# Edits to a minibinder against a Pelagibacteraceae TPR protein

The site posed a problem of mixed chemistry: hydrophobic and aromatic side chains lay among lysines and acidic residues on a largely helical surface. A binder had to cover the greasy parts without stripping water from charges that it could not pair. The target was a TPR subfamily 2 repeat-containing protein from Candidatus Pelagibacteraceae, possibly a single domain of it. Nothing here was made or assayed; all structures and outcomes were computed.

Target sequence: MKKLFLTLSLILLTATYSFAAGSSGDTKKKVNKNKYGDEYRVALKNIEKAKKLEKKNKNEKAEKHYKIAIEKLLETNKLIPSNPDVFNYLGFSYRKIGDYKSAEIYYAIGLELDPTHVGINEYMGELFVTTNRMDLAKERLAVLKNCNCEEYDELKAVIDGKKESKY

Starting binder: DDDDDDDDDEEVKKELKEWIEELKEIEEEAKEDGDPKGERIAKRIIKIFKEDSSENKKVRKAWIADFKGNAKEIFEEFKLRRKEK

Predicted complex (target, then binder):
């Protein structure tokens, strides 16, 4: 019985790892949109809509949805404060509207709350590449070294010049 | 070619200096209250505002004004969490 369990566990781990490794990093991850109440859910829905509009080259409409998401995320922090996920999405949305200073600030706040937050380290690292601060990007990559996560490979590819920042 | 730009530059520099001084007061308050996270966040924000990468003076002024209100609310939230310890 225990030996059969070990073989099944190896198969499940391999399948789970292959699924995570074989997926595009931004389309297969499941996010709990209800984690921080209604404003958070509305914010994440607006981010999803903005991403779809960008794929259609409707960037001005996408920017309006990122701005709505920012408003809702700030309200989320007012109601349920100090959650790193909220600051991750604030940084992401500000970066998407071209406000790189606000993006970096909100990422930095999130990192002080959770220094090993996978999403923040990956996105802040990509921001550093975009703003030509490669040494800082490599510091974020080093934090991700042992996460066993797609975000390490994503940031490494951007640092190595094999992929443009997806965001 | 822009006389208005020279006056705007000096006003933006003055407003940036004033905002940095407010951030230094927030940093010192966090230090006195034993809040190392708030202190580090304030110090990081000061460094970001001192690094000037924007060529558009009006965009910089909008960034300072827009973020200033949000940052003050965030630091007030950190103050409340210190009291709840």
């Amino acid at each position: 019985m225990k030996k059969l369990f070990l073989t099944l566990s190896l198969i499940l781990l391999t399948a789970t790892y292959s699924f995570a490794a074989g997926s595009s990093g931004d389309t297969k991850k499941k996010v709990n949109k209800n984690k921080y109440g209604d404003e958070y859910r509305v914010a994440l829905k607006n981010i999803e809509k903005a991403k779809k509009l960008e794929k259609k080259n409707k960037n001005e409409k996408a920017e309006k949805h990122y701005k709505i998401a920012i408003e809702k995320l700030l309200e989320t922090n007012k109601l349920i404060p100090s959650n790193p996920d909220v600051f991750n999405y604030l940084g992401f949305s500000y970066r998407k509207i071209g406000d790189y200073k606000s993006a970096e600030i909100y990422y930095a706040i999130g990192l002080e709350l959770d220094p090993t937050h996978v999403g923040i380290n990956e996105y802040m690292g990509e921001l550093f590449v975009t703003t030509n601060r490669m040494d800082l990007a490599k510091e974020r990559l080093a934090v991700l070294k042992n996460c066993n996560c797609e975000e390490y490979d994503e940031l490494k590819a951007v640092i190595d010049g094999k992929k443009e920042s997806k965001y | 070619d822009d006389d208005d730009d020279d006056d705007d530059d000096e006003e933006v520099k003055k407003e940036l200096k004033e905002w940095i001084e407010e951030l230094k007061e927030i940093e010192e308050e966090a230090k006195e209250d034993g809040d190392p996270k708030g202190e580090r966040i304030a110090k990081r924000i000061i460094k970001i505002f001192k690094e000037d990468s924007s060529e558009n003076k009006k965009v910089r002024k909008a960034w300072i004004a827009d973020f200033k209100g949000n940052a003050k609310e965030i630091f007030e939230e950190f103050k409340l969490r210190r009291k709840e310890k």

The 85-residue binder met the target with helices 2 and 3. Helix 2 ran along the target's K101, I105, I109 and E112, while helix 3 also reached its Y106, L74, K78 and S82. Each trial edited the incumbent, the best design up to that point, and was compared with it.

## Trial 1: I48M+N70V+R81Y

Binder I48, in helix 2, lay against target K101, E104 and I105. In helix 3, N70 touched target L74 and hydrogen-bonded to Y94, and R81 rested on target S82. These edits yielded a looser predicted binder and were dropped. The variant could not be placed reliably on the target. Valine cannot keep the asparagine's side-chain hydrogen bond, but any of the edits could have been responsible.

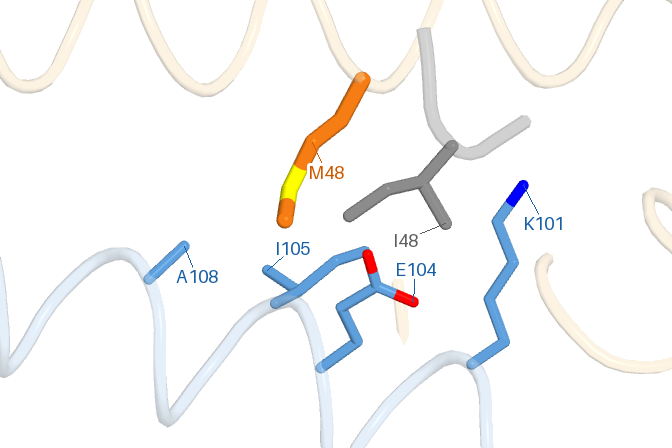
I48M beside target K101, E104, I105 and A108, with the old side chain gray, the new one orange and the target's residues blue. Here and below, any dashes link polar atoms that lie close in one sampled model; a bond that most other predictions lack is treated as absent in the text.

## Trial 2: I48Y+F67Y+N70V+F78D

Alongside I48 and N70, this trial changed two helix 3 phenylalanines: F67, against target I105 and Y106, and F78, against target L113. The combination compromised predicted affinity and was discarded. No dependable binding mode emerged. An aspartate facing a leucine was a plausible liability, though it was not tested separately.

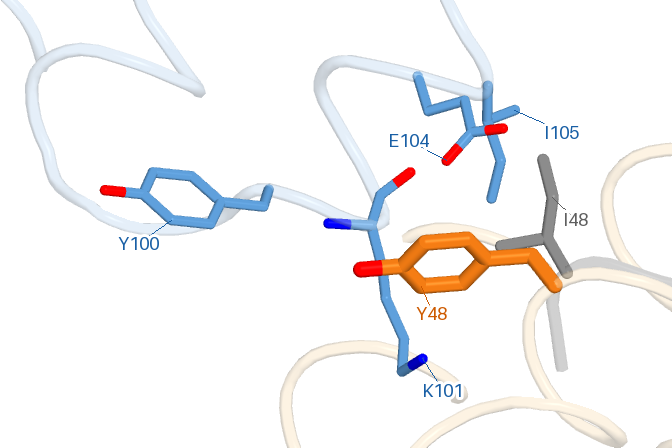
I48Y near target Y100, K101, E104 and I105, with the variant overlaid on the earlier pose.

## Trial 3: F67Y

This edit alone added a hydroxyl to the binder ring that lay on target I105 and Y106. Relative to the incumbent, it made the modelled interaction weaker, and the starting design stayed. The pose became uncertain. The site may have lacked room or a hydrogen-bond partner for the hydroxyl.

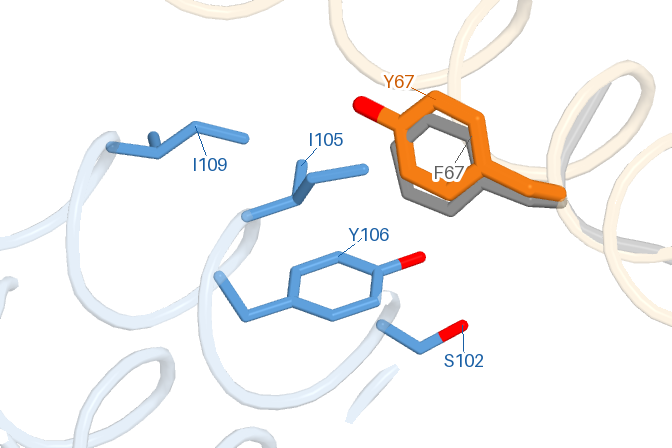
F67Y with target S102, I105, Y106 and I109.

## Trial 4: K37L+R44T+A71L+E73Y

In binder helix 2, K37 touched target E112 and R44 touched target A108. In helix 3, A71 had no consistent partner, and E73 formed a salt bridge with target K78. This variant was predicted to bind better, and it became the incumbent with all four edits.

The pose moved. Binder L37 still met E112, T44 grazed A108 and E112, L71 just reached target I109, and Y73 lay against K78. Binder W63 gained target S102, while I74 left target Y106. Nonpolar contact with the carbon stems of charged target residues may have helped, but no edit could be credited individually.

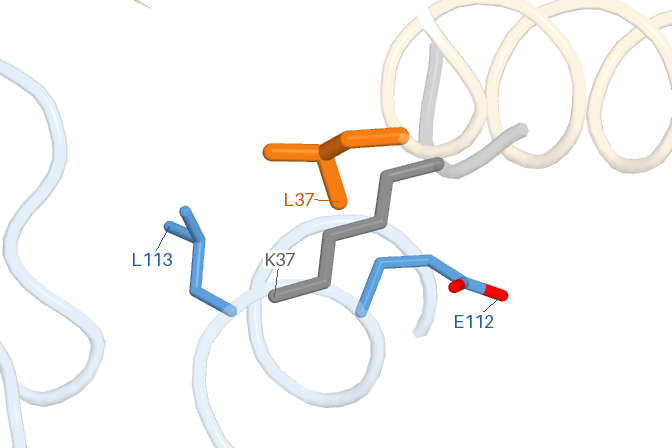
K37L near target E112 and L113, with the old binder overlaid on the new pose.

## Trial 5: D66M

Binder D66, in helix 3, had no lasting contact with the target. Versus the incumbent, the D66M variant was predicted to be the weaker binder, so the aspartate stayed. The methionine reached target Y94, and binder D52 gained contact with target K101. These added contacts did not explain the loss.

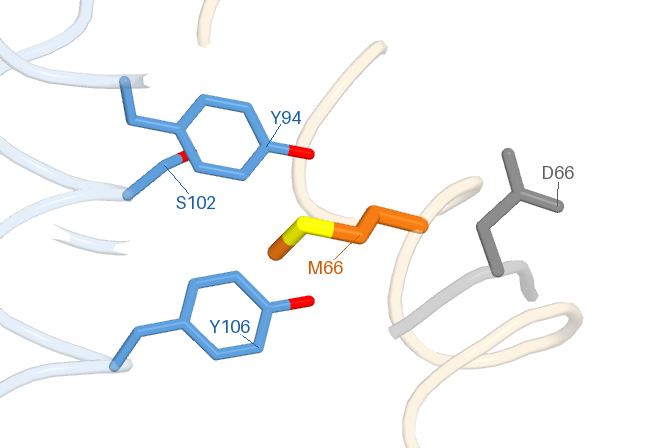
D66M with target Y94, S102 and Y106.

## Trial 6: E55D+E76D+L80Y+R82M

Binder E55, in a loop, brushed target Y100 and K101. In helix 3, L80 grazed target K3, while E76 and R82 had no regular partners. The edits yielded a much looser predicted binder and were rejected. No reliable pose was found, and the sparse original contacts offered little explanation. Aspartate is a poorer helix former than glutamate, so E76D might have unsettled helix 3.

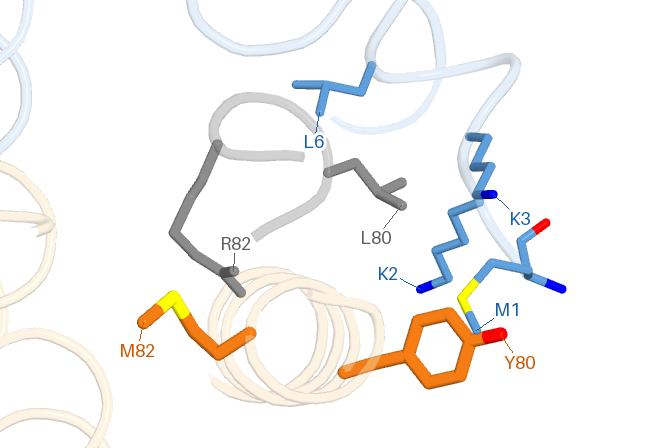
L80Y and R82M near target M1, K2, K3 and L6, with the variant overlaid on the earlier pose.

## Trial 7: L37F+E76M+R81K

Binder L37 rested on target E112; neither E76 nor, in this incumbent, R81 held a steady contact. The combination lowered predicted affinity and was not kept. In a shifted pose, F37 still met E112, M76 remained unengaged, K81 skimmed target S82, and binder L71 settled against target I105. The larger ring found no new partner, but the contacts did not reveal the cause.

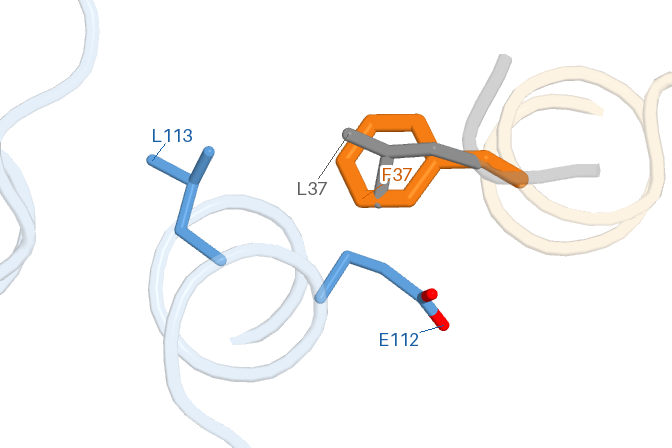
L37F beside target E112 and L113.

## Trial 8: I48M+F78L+L80Q+R82V

Binder I48 lay across target K101, E104 and I105, with a backbone hydrogen bond to K101. F78 touched target L113, L80 grazed target K3, and R82 had no fixed partner. Relative to the incumbent, the edits made the modelled interaction much weaker, and they were dropped. The complex had no trustworthy geometry. Every variant replacing I48 had now lost, suggesting that its branched shape suited the site, although it was never changed alone.

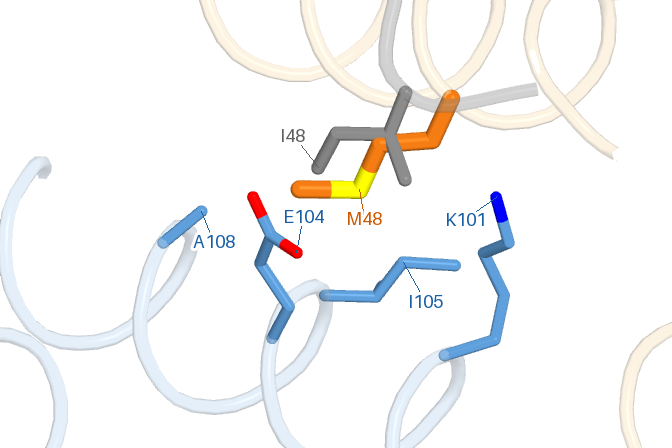
I48M with target K101, E104, I105 and A108.

## Trial 9: F67M

Binder F67 still sat on target I105 and Y106. With methionine there, the design was predicted to bind far better, and it became the incumbent.

The pose shifted, placing M67 against target S102 and Y106. Binder Y73 gained a hydrogen bond to the backbone of target K78, and W63 lost its packing against S102. Given the result with tyrosine, a slim, flexible hydrophobe probably let helix 3 seat more comfortably than a rigid ring did.

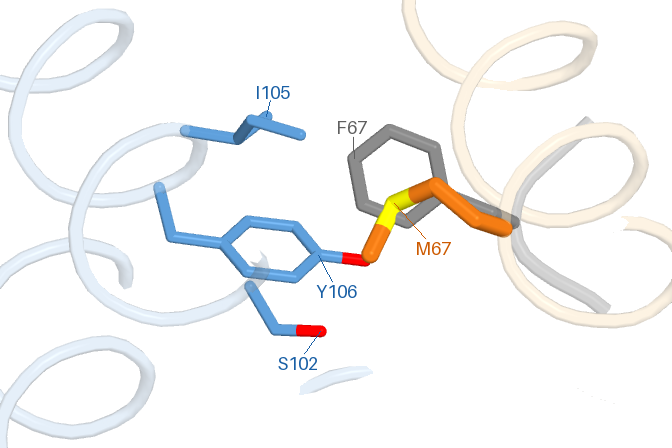
F67M with target S102, I105 and Y106.

## Trial 10: R40Y+L71F+E77M

Binder R40, in helix 2, lay against target E112 and formed a salt bridge with it. L71 lightly touched target I105 and I109, while E77, in helix 3, met target P81 and hydrogen-bonded to S82. Versus the incumbent, this variant was expected to be a far weaker binder, and it was set aside. Its placement was uncertain. Removing polar pairings and adding bulk near the isoleucines could each have contributed.

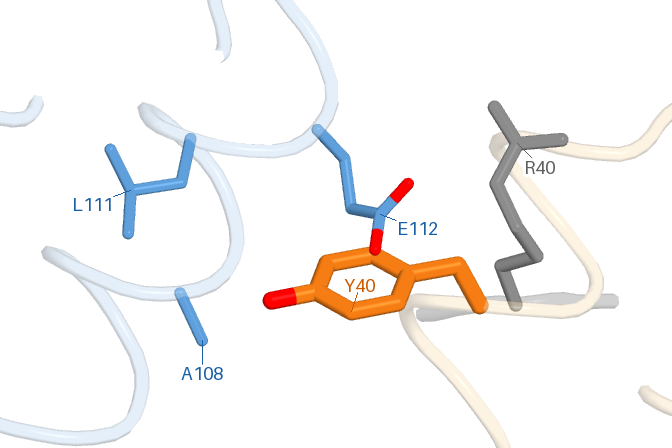
R40Y near target A108, L111 and E112, with the variant overlaid on the earlier pose.

## Trial 11: M67L

Binder M67 contacted target S102 and Y106. M67L, applied alone, yielded a looser predicted binder, so methionine remained. Leucine kept Y106 but not S102. Binder I48 gained a backbone hydrogen bond to target K101, but D52 lost its salt bridge with target R133 and W63 left target I105. The shorter, branched side chain may have fitted less well with these particular neighbours.

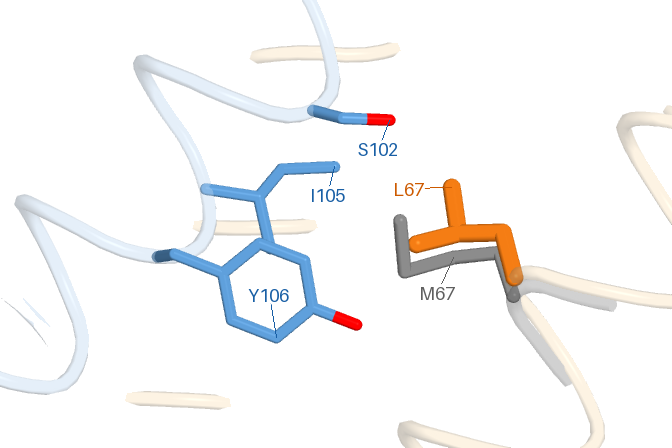
M67L with target S102, I105 and Y106.

## Trial 12: D52L+N56P+W63N+I74V

The binder's loop residues D52 and N56 both hydrogen-bonded to target K101, D52 through backbone. D52 also paired with target R133, though it sat near the like-charged E104. In helix 3, W63 hydrogen-bonded to target D99 and S102 and covered K101 and I105, while I74 touched target F87. These edits severely compromised predicted affinity and were discarded. No credible pose remained, perhaps because so much of the grip around K101 was disturbed at once.

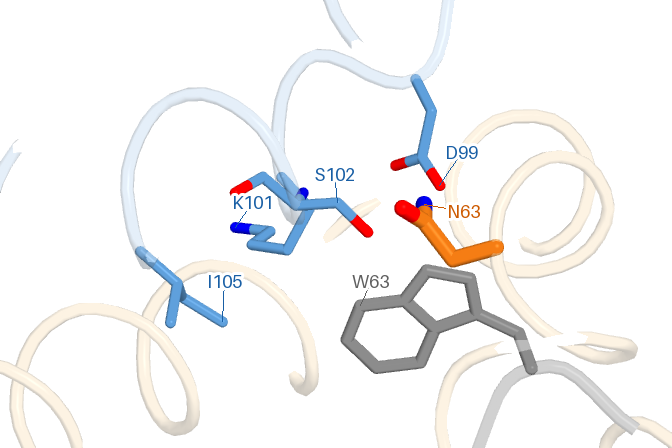
W63N near target D99, K101, S102 and I105, with the variant overlaid on the earlier pose.

## Trial 13: E55S+N70S+I74V+R81E

Binder E55 brushed target Y100 and K101, N70 lay on target L74, I74 met target F87, and R81 grazed target S82. Relative to the incumbent, the set made the modelled interaction far weaker and was rejected.

The binder moved. S55 and E81 held no consistent contacts, S70 only skimmed target L74 and Y106, and V74 kept F87. Binder F49 lost target K101, and D52 lost its bonds to K101 and R133. The smaller side chains may have left the interface underfilled.

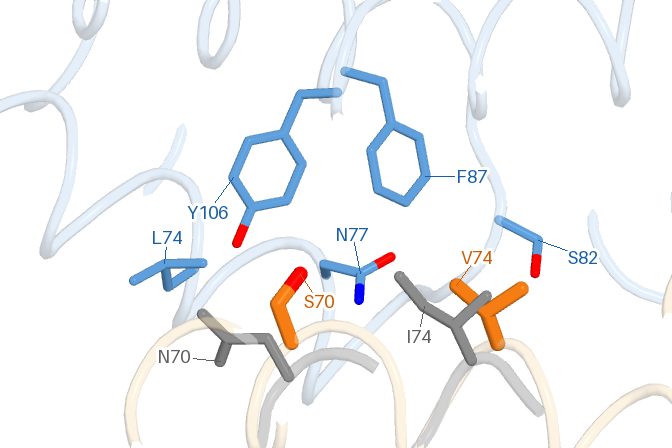
N70S and I74V near target L74, N77, S82, F87 and Y106, with the old binder overlaid on the new pose.

## Trial 14: K14R+M67L+N70T

Binder K14, in helix 1, had no steady target partner. M67 touched target S102 and Y106, and N70 touched target L74. This variant was predicted to bind better, and all three edits passed into the new incumbent.

R14 stayed unengaged, T70 kept L74, and L67 now met both S102 and Y106. Binder I48 and E51 gained backbone hydrogen bonds to target K101, and I48 also settled against it. Binder L37 lost target L113, and D52 lost its bonds to K101 and R133.

Because M67L alone had lost to the same incumbent, K14R, N70T or both evidently made the difference. Threonine was the likelier contributor, sitting about a helical turn from position 67. It offers both a methyl and a hydroxyl, whereas the valine and serine tried in losing combinations each lack one.

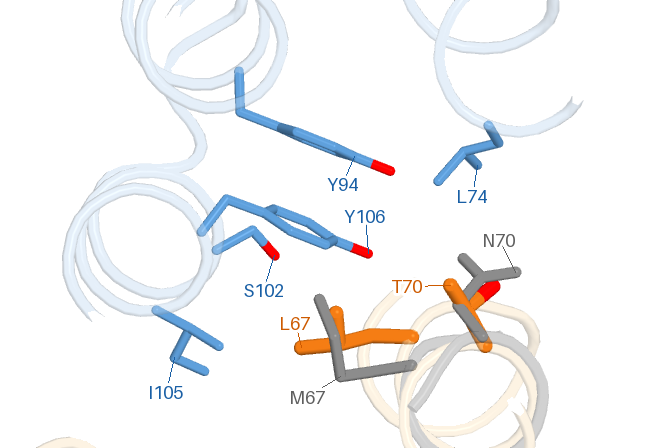
M67L and N70T with target L74, Y94, S102, I105 and Y106.

## Trial 15: Y73N+I74S+E77G

In binder helix 3, Y73 lay along target K78, I74 touched target I109, and E77 hydrogen-bonded to target N77. Versus the incumbent, this variant was predicted to be much the weaker binder, and it was not adopted.

N73 met target N77 and K78, S74 made a backbone hydrogen bond to target S82, and G77 only brushed target P81 and S82. Binder W63, T70 and R81 gained contacts, while loop residues S53 and E55 lost some around target Y100 and K101. The new contacts probably could not repay the lost hydrophobic surface and a helix-weakening glycine.

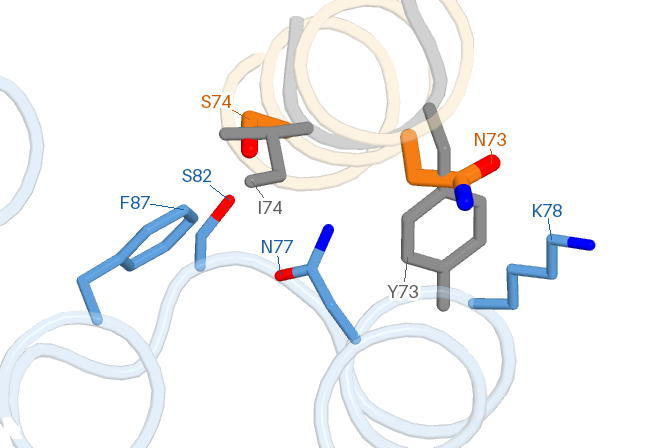
I74S and Y73N near target N77, K78, S82 and F87, with the old binder overlaid on the new pose.

## The final design

The best design came from trial 14 and carried K14R+K37L+R44T+F67L+N70T+A71L+E73Y. It was predicted to bind far better than the start, with a confidently modelled interface.

Final binder: DDDDDDDDDEEVKRELKEWIEELKEIEEEAKEDGDPLGERIAKTIIKIFKEDSSENKKVRKAWIADLKGTLKYIFEEFKLRRKEK

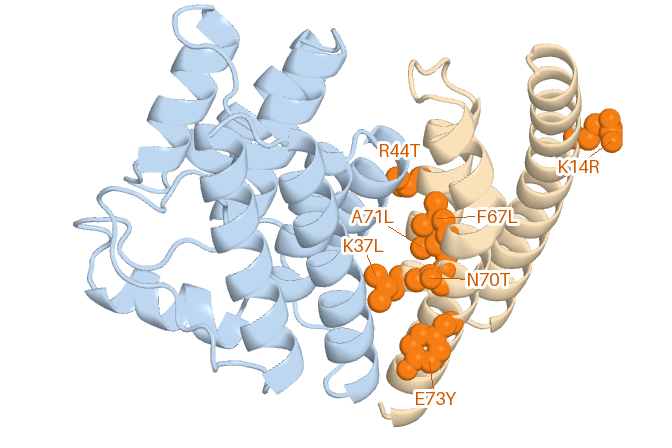
The final complex, with the target pale blue, the binder pale orange and side chains that differ from the start as orange spheres.

## What the target wanted

The predictions favored a hydrophobic core, with binder I41, I45, I48, F49, L71 and I74 covering target I105 and I109. Position 67, facing target S102 and Y106, gave the clearest lesson: methionine beat phenylalanine, tyrosine did worse than phenylalanine, and leucine won only alongside N70T and K14R.

Around that core, the favored design laid L37 on target E112, T70 on target L74 and Y73 on target K78. It enclosed target K101 with I48, F49, W63 and the loop after helix 2. Its polar anchors included binder R40 to target E112, E51 to R133, W63 to D99 and E77 to N77. Most of this evidence came from grouped edits.

The predictions argued against aromatic rings at binder position 67 and methionine at 66. Less directly, they disfavored replacing I48, W63 or F78, shrinking I74, and removing the polar side chains at 40 and 77. An added contact did not by itself mean stronger predicted binding.